Antibody mutations against a putative quinol monooxygenase

A methionine on a strand, its backbone open to hydrogen bonding, marks this site on a putative quinol monooxygenase from Paenibacillaceae. The binder is an antibody Fv. All structures and binding outcomes here are computed, not measured.

Target: MIIIHADLNVLPDKKEAFLEAVKPLIRASQAEKGCIRYTLMHEVGEEKLIYTFVEEWEDQAALDFHNATDHFITFDKLVPSLTSGKTMKVLTTTDTK

Starting design: VH: EVQLQQSGPELVKPGASVKISCKASGYGYYVFSINWMKQSPEKSLEWIGEINEYNGKTTDNQKFKAKATLTVDKSSSTAYMQLKSLTSEDSAVYYCARDPFHYWGQGTSVTVSS VL: DIVLTQSPASLAVSLGQRATISCRASESLVLEGIDLLQWYQQKPGQPPKVLIYAGDSLESGVPARFSGSGSGTDFSLNIHPVEEDDIAMYFCQQLLEKPYTFGGGTKLEIK

In silico complex, binder last:
């Protein structure tokens, strides 16, 4: 299983555009066969527009498939114009169950 | 407070190779992609390519495919660009950048002289 | 490759006046209603610094006398009023397609 935390610093004047772009991305990603979890989160009480994608994928093949989808590629092209920065953590579990 | 620290200036002879480093600091565990740019003495900027620090996968500008090789060392959060078969046309300032262009290194000057 | 044509190549402007820099793209830079064009300022001896995102969105900490306008293929960076601190090179960059490409740059000087 692959776990991803992707933090995005959303531009204040782009918040609405960002959240609208995220909705179809989440819906389509959750429908992928290898997707275990695909959610967008925001820390309670955080004043900065930092949003976190929390993703869980069955394996590398599932993640590679996701990265090649039209819904991901389209959203990824928008990120530099909707956000001022992006960071990502990728974790691989050794659990075989 | 992301900072990108590049290796120092290089003065080299034609035909040599150089390896430029770009080390990220101010990060705990978030590392993603490094982009590389060439700025010629006439100030024009060209994108060389990017490397994904997670899997080492590159996307190269075809113009630089034979000139530049991008690598990464995840354990030290350091990206590298090797330039080979240097000519005077490779004399430039080279930059690394992240997210994808929000944070820039200070630049590395490469001078190729006979 | 998407070609960005910047004009003028150099510009001399009196303090307090308006500077206007043009960037023209060989094809539309719009994706999902967003212009994927950025403007940069580069002072001597420094890396480029982002001024404008998405054609017209001002980066945090950048003075309001900088503004971006235009859409699709034709974009402008305006500086009004011009101050001495604005002496720099200015570049546009497209983020729609790889290879990412830059305009040729514009040198701003005070007359």
């Amino acid at each position: 299983m692959i776990i991803i935390h992707a933090d995005l610093n959303v531009l204040p004047d782009k918040k609405e555009a960002f959240l609208e772009a995220v909705k179809p991305l989440i819906r389509a990603s959750q429908a992928e066969k290898g997707c275990i979890r695909y959610t967008l989160m925001h820390e309670v009480g955080e004043e900065k527009l930092i949003y976190t994608f929390v993703e869980e994928w069955e394996d590398q093949a599932a993640l590679d498939f996701h990265n090649a989808t039209d819904h991901f590629i389209t959203f990824d092209k928008l990120v530099p114009s909707l956000t001022s920065g992006k960071t990502m953590k990728v974790l691989t579990t050794t659990d075989t169950k | 407070e992301v900072q990108l620290q590049q290796s120092g200036p290089e003065l080299v002879k034609p035909g040599a190779s150089v390896k430029i480093s770009c080390k990220a600091s101010g990060y705990g565990y978030y590392v993603f992609s490094i982009n590389w740019m060439k700025q010629s003495p006439e100030k024009s900027l060209e994108w060389i390519g990017e490397i994904n620090e997670y899997n080492g996968k590159t996307t190269d500008n075809q113009k630089f495919k034979a000139k530049a090789t991008l690598t990464v060392d995840k354990s030290s959060s350091t990206a590298y660009m090797q330039l080979k078969s240097l000519t005077s046309e490779d004399s430039a300032v080279y930059y690394c950048a992240r997210d994808p262009f929000h944070y820039w290194g200070q630049g590395t000057s490469v001078t190729v002289s006979s | 490759d998407i070609v960005l044509t910047q004009s003028p190549a150099s510009l001399a402007v009196s303090l307090g006046q308006r500077a206007t820099i043009s960037c023209r793209a060989s094809e539309s830079l719009v994706l999902e209603g967003i212009d994927l064009l950025q403007w940069y300022q580069q002072k001597p001896g420094q890396p480029p610094k982002v001024l404008i995102y998405a054609g017209d969105s001002l980066e945090s900490g950048v003075p309001a006398r900088f503004s971006g306008s235009g859409s699709g293929t034709d974009f402008s960076l305006n500086i009004h009023p011009v101050e001495e601190d604005d002496i720099a090179m200015y570049f546009c960059q497209q983020l729609l397609e790889k290879p990412y490409t830059f305009g040729g740059g514009t040198k701003l000087e005070i007359k």

Numbering is sequential along each chain. H: and L: mark the antibody's heavy and light chains, and unprefixed residues belong to the target.

At the start, heavy-chain loops lie along the strand from Ser84 to Val90, where H:Val31 pairs backbones with Met88. CDR-L1 covers the helical stretch from Thr74 to Leu82, and L:Ser57 reaches the loop holding Asp13 and Lys14.

1. Problem: Would the L:Glu32 to Lys variant bind better or worse than the starting design? Solution: Better, by prediction, and it becomes the running best. Both side chains rest against Thr74 and Leu78, while H:Tyr29 loses contact with Lys89. The contacts do not explain the gain, though the reversed charge may contribute.

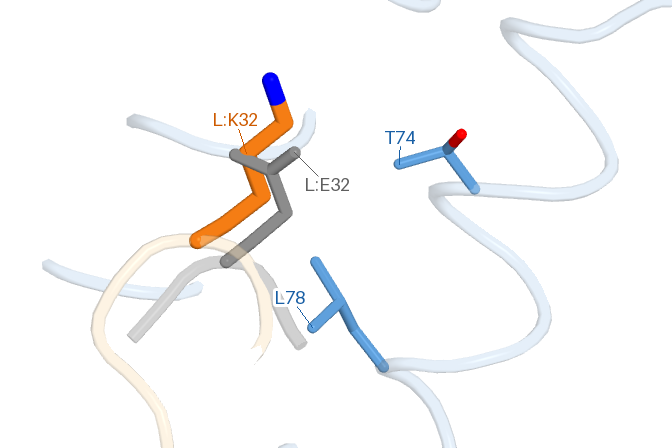
L:Glu32 to Lys beside Thr74 and Leu78, with the old side chain gray, the new one orange and target residues blue. The close-ups each come from a single predicted structure, whose polar contacts are dashed; a bond that most other predictions lack is treated as absent in the text.

2. Problem: Does binding get worse or better with H:Tyr30 to Trp? Solution: Worse, the prediction says. In CDR-H1, the tyrosine hydrogen-bonds to Asp7 and lies against Thr87, Met88 and Lys89. Tryptophan only grazes Met88, suggesting that its broad, rigid ring fits poorly. H:Asp99 gains a salt bridge to Lys86, but L:Leu95 leaves Pro80.

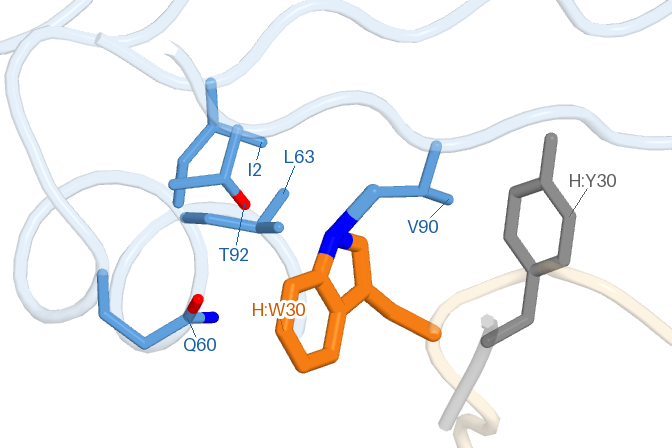
H:Tyr30 to Trp near Gln60, Leu63 and Val90, with the old binder laid onto the new pose.

3. Problem: Do H:Phe32 to Thr and L:Leu96 to Asp cost us any binding? Solution: Yes, predicted binding falls. Before and after, these positions only brush Lys86 and Lys77, respectively. Elsewhere, hydrogen bonds to Asp7 and Lys14 and a contact with Thr74 disappear, while H:Tyr54 meets Gln60 and Leu63. The antibody may have shifted, through either mutation or both.

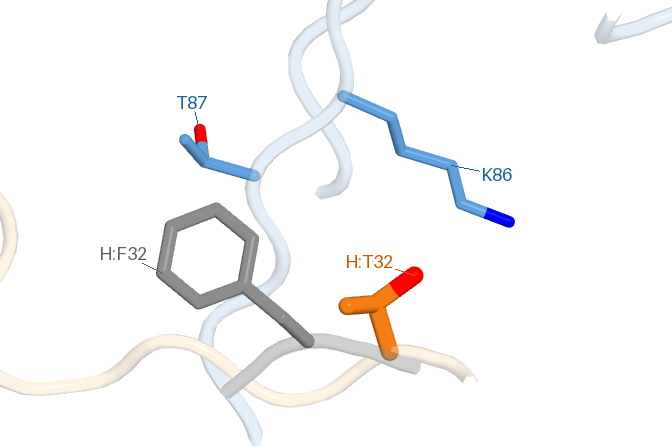
H:Phe32 to Thr beside Lys86 and Thr87.

4. Problem: Would a variant with H:Pro100 to Met and L:Ile34 to Trp bind better or worse than the running best? Solution: Far worse, by prediction. The proline sits against Pro80, and the isoleucine against Leu78 and Leu82. The variant cannot be placed reliably, so crowding of the helix by either larger side chain is only an inference.

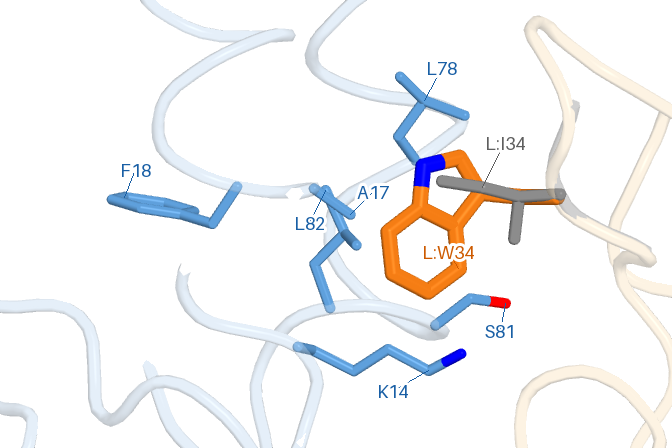
L:Ile34 to Trp near Leu78, Ser81 and Leu82, with the variant laid onto the earlier pose.

5. Problem: Does binding get worse or better with H:Val31 to Pro and H:Asp99 to Phe? Solution: Far worse in the model, with no dependable binding geometry. The valine pairs backbones with Met88, and the aspartate hydrogen-bonds to the Lys86 backbone. Proline lacks a backbone NH and phenylalanine has no polar side-chain group, so either could loosen the hold on the strand.

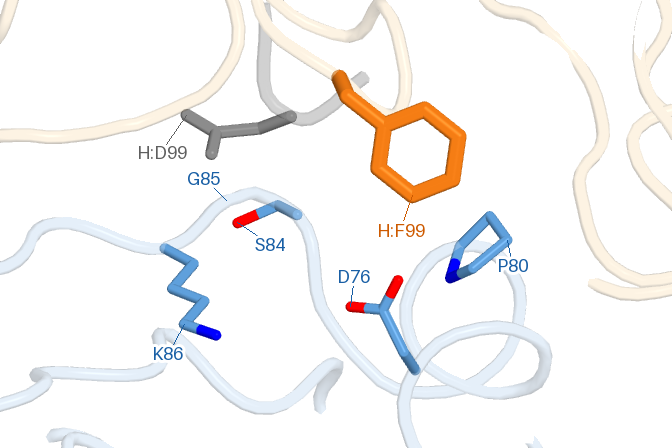
H:Asp99 to Phe near Pro80, Gly85 and Lys86.

6. Problem: Do L:Leu31 to Val and L:Ala54 to Val cost us any binding? Solution: Yes, a large loss is predicted, and the antibody's placement becomes uncertain. The leucine leans on Lys77 and Leu78, while the alanine skims Lys14 and Ser81. Valine may be too short at the first position or too bulky at the second.

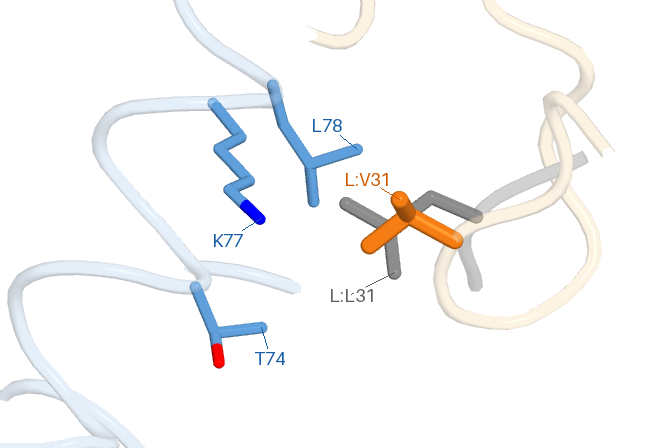
L:Leu31 to Val beside Thr74, Lys77 and Leu78.

7. Problem: Would the L:Leu36 to Tyr variant bind better or worse than the running best? Solution: Far worse, as computed. This CDR-L1 leucine makes a hydrophobic contact with Leu78, and with tyrosine no convincing complex emerges. The longer, polar-tipped side chain probably lacks room against the helix.

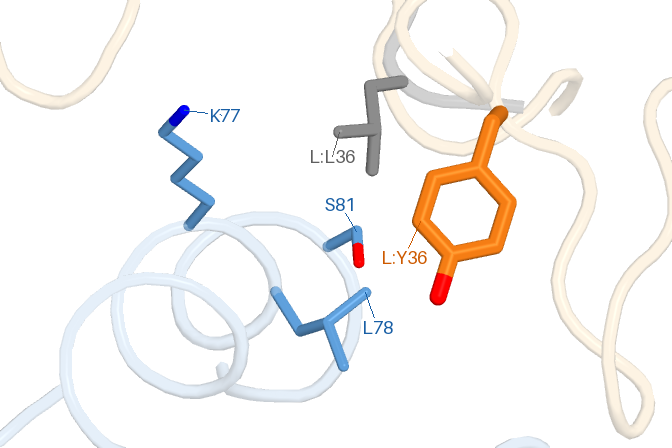
L:Leu36 to Tyr near Lys77, Leu78 and Ser81.

8. Problem: Does binding get worse or better with H:Pro100 to Ser? Solution: Better, the prediction says, and the mutation joins the running best. Serine in CDR-H3 keeps the Pro80 contact and adds Ser84, although the bond from H:Tyr30 to Asp7 and the contact of L:Leu95 with Pro80 are lost. A small, polar, less constrained residue may settle more easily where helix gives way to strand.

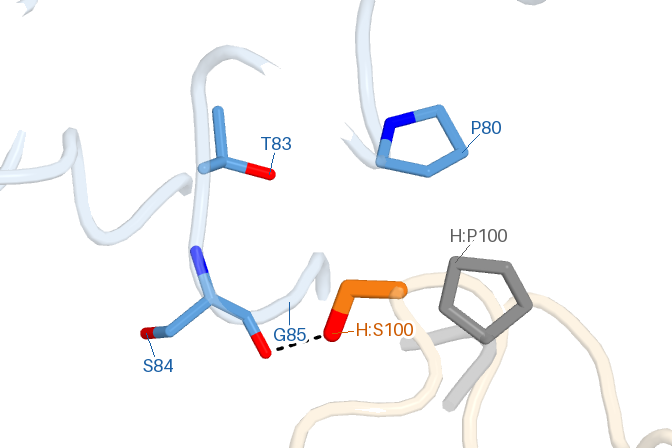
H:Pro100 to Ser among Pro80, Thr83, Ser84 and Gly85.

9. Problem: Does H:Ser33 to Tyr cost us any binding? Solution: Yes, modelled binding weakens. Neither residue touches the target consistently, so the contacts offer no explanation. The large ring might disturb neighbouring antibody loops.

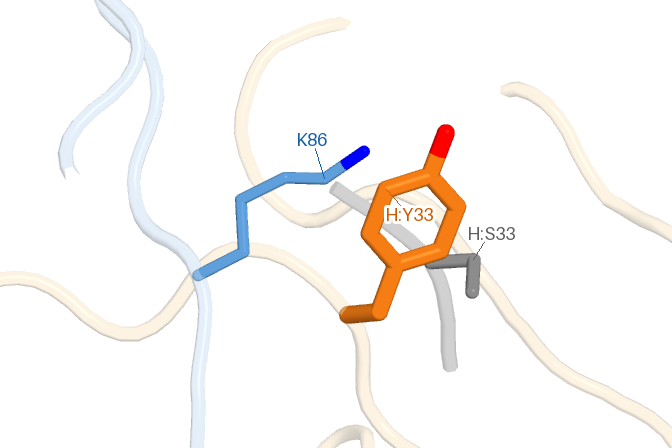
H:Ser33 to Tyr, shown with Lys86.

10. Problem: Would the L:Ser57 to Arg variant bind better or worse than the running best? Solution: Far worse, by prediction, with no trustworthy placement. This CDR-L2 serine hydrogen-bonds to Asp13 and Lys14. Arginine could in principle pair with the aspartate, but it is probably too long for the spot and brings positive charge near the lysine.

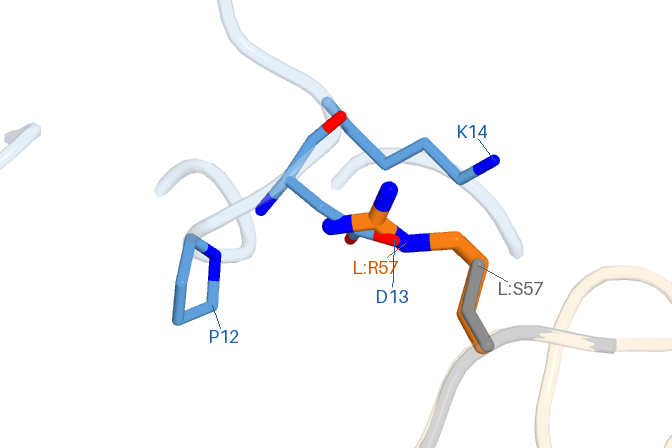
L:Ser57 to Arg near Pro12, Asp13 and Lys14, with the variant laid onto the earlier pose.

11. Problem: Does binding get worse or better with H:Phe32 to Glu and H:Asp99 to Trp? Solution: Worse in the model. The phenylalanine now pairs backbones with Lys86 and nestles against Lys86 and Met88, whereas glutamate offers only a hydrogen bond to the Lys86 backbone. Tryptophan covers Val79, Pro80, Gly85 and Lys86, where aspartate makes only faint contact, and CDR-L1 touches more of the helix. Lost aromatic packing or the tryptophan's bulk may outweigh these additions.

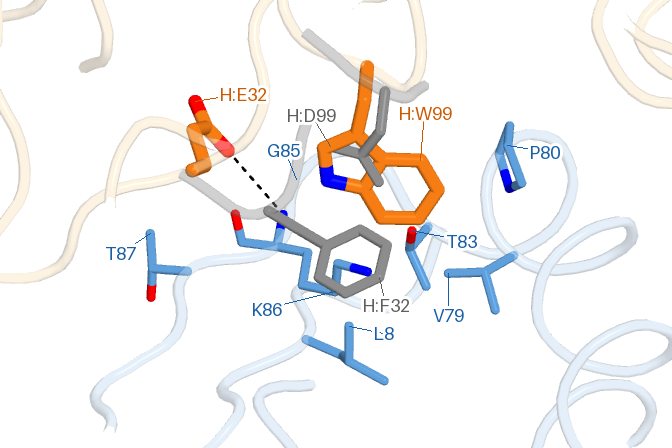
H:Asp99 to Trp and H:Phe32 to Glu near Val79, Pro80, Gly85 and Lys86.

12. Problem: Do H:Tyr30 to Arg and L:Glu97 to Asp cost us any binding? Solution: No, predicted binding improves, and both enter the running best. Arginine keeps the backbone bond that the tyrosine now makes with Met88, but not its packing. The shorter aspartate in CDR-L3 preserves the salt bridge to Lys77. H:Asp99 also regains its bond to the Lys86 backbone, which may help, though neither mutation can be credited alone.

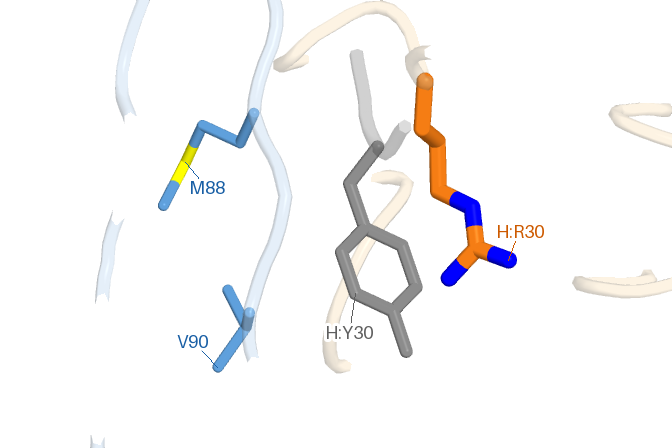
H:Tyr30 to Arg beside Met88 and Val90.

13. Problem: Would a variant with H:Phe101 to Tyr and H:His102 to Tyr bind better or worse than the running best? Solution: Far worse, as computed. The first position has no lasting target contact either way. At the second, tyrosine keeps Ser84 but loses Leu11. L:Leu95 returns to Pro80, while H:Asp99 loses its Lys86 bond, suggesting that one or both mutations distort CDR-H3.

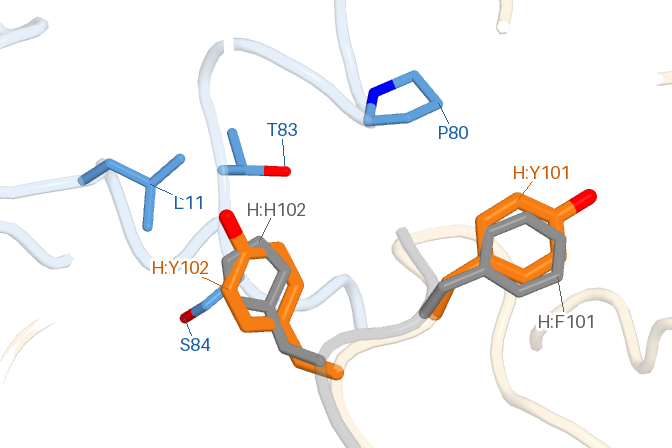
H:His102 to Tyr and H:Phe101 to Tyr near Leu11, Pro80 and Ser84.

14. Problem: Does binding get worse or better when H:Ser33 to Tyr is tried on the present running best? Solution: Far worse, the prediction says. Again neither residue steadily engages the target. H:Tyr29 leaves Lys89 and L:Leu95 meets Pro80, which hints at an indirect effect on loop positions.

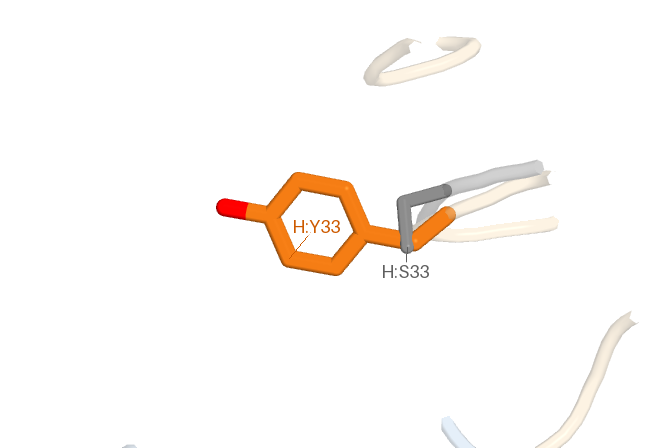
H:Ser33 to Tyr, with no target residue close enough to draw.

15. Problem: Does L:Asp35 to Asn cost us any binding? Solution: No cost; predicted binding holds, and the running best is unchanged. The similarly shaped side chains both just brush Ser81, so the charge seems to matter little.

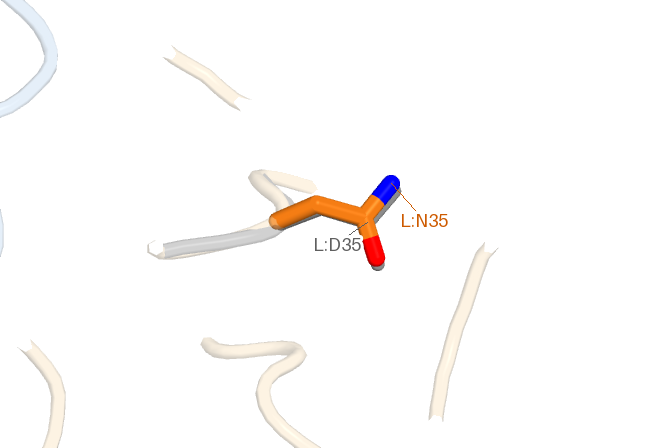
L:Asp35 to Asn, with no target residue near enough to show.

16. Problem: Would the L:Ile34 to Leu variant bind better or worse than the running best? Solution: Neither; it is predicted to bind about the same and is not kept. Leucine retains Leu78 and Leu82 and adds Ser81. This hydrophobic patch appears to accept either isomer.

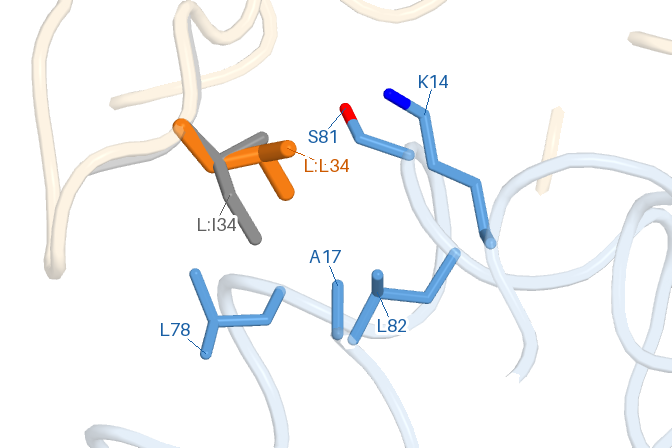
L:Ile34 to Leu beside Leu78, Ser81 and Leu82.

17. Problem: Does binding get worse or better with H:Tyr29 to Gly? Solution: Neither in the model, so the running best stands. Glycine gives up the tyrosine's contact with Lys89, while H:Arg98 gains one with Gly85. The ring is apparently dispensable, or its loss is offset.

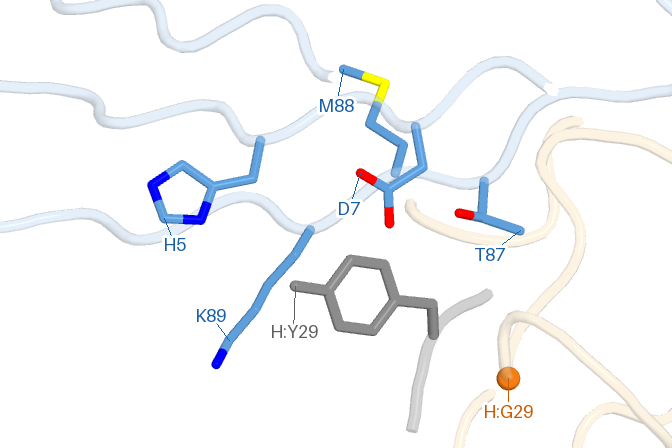
H:Tyr29 to Gly near Asp7, Met88 and Lys89.

The overall best is variant 12, carrying L:Glu32 to Lys, H:Pro100 to Ser, H:Tyr30 to Arg and L:Glu97 to Asp. It is predicted to bind far better than the start, with moderate confidence in its interface.

Final design: VH: EVQLQQSGPELVKPGASVKISCKASGYGYRVFSINWMKQSPEKSLEWIGEINEYNGKTTDNQKFKAKATLTVDKSSSTAYMQLKSLTSEDSAVYYCARDSFHYWGQGTSVTVSS VL: DIVLTQSPASLAVSLGQRATISCRASESLVLKGIDLLQWYQQKPGQPPKVLIYAGDSLESGVPARFSGSGSGTDFSLNIHPVEEDDIAMYFCQQLLDKPYTFGGGTKLEIK

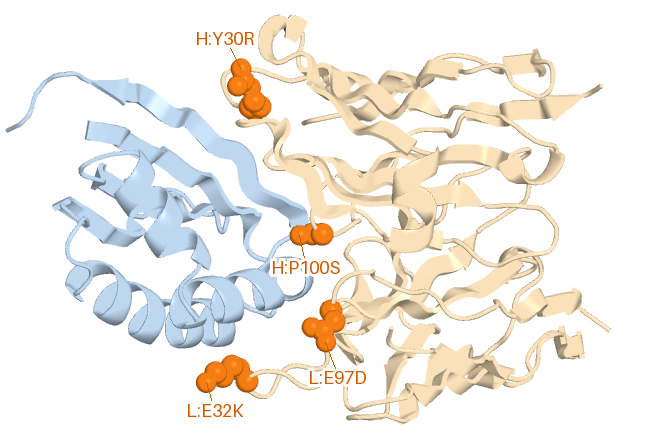
The final complex, with the target pale blue, the binder pale orange and the mutated side chains as orange spheres.

Along the strand, the predictions favor hydrogen bonds to the target's backbone: H:Arg30 with Met88, and H:Phe32 and H:Asp99 with Lys86. The best design keeps aromatic rings at H:Phe32, against Met88, and at H:Tyr54, against Val90. Near Pro80 and Ser84, the small, polar H:Ser100 is preferred to proline and bonds to the Thr83 backbone, while H:His102 reaches Leu11.

On the helix, they favor medium aliphatic side chains at L:Leu31, L:Ile34 and L:Leu36, lysine over glutamate at L:Lys32, and an acid at L:Asp97 facing Lys77. Beside Asp13 and Lys14, they favor the short hydroxyl side chain of L:Ser57, accompanied by L:Tyr53.

They argue mainly against added bulk: tryptophan in place of H:Arg30, tyrosine in place of H:Ser33 or L:Leu36, and arginine in place of L:Ser57. Larger CDR-H3 residues also accompany weaker predicted binding, although that evidence comes only from paired mutations.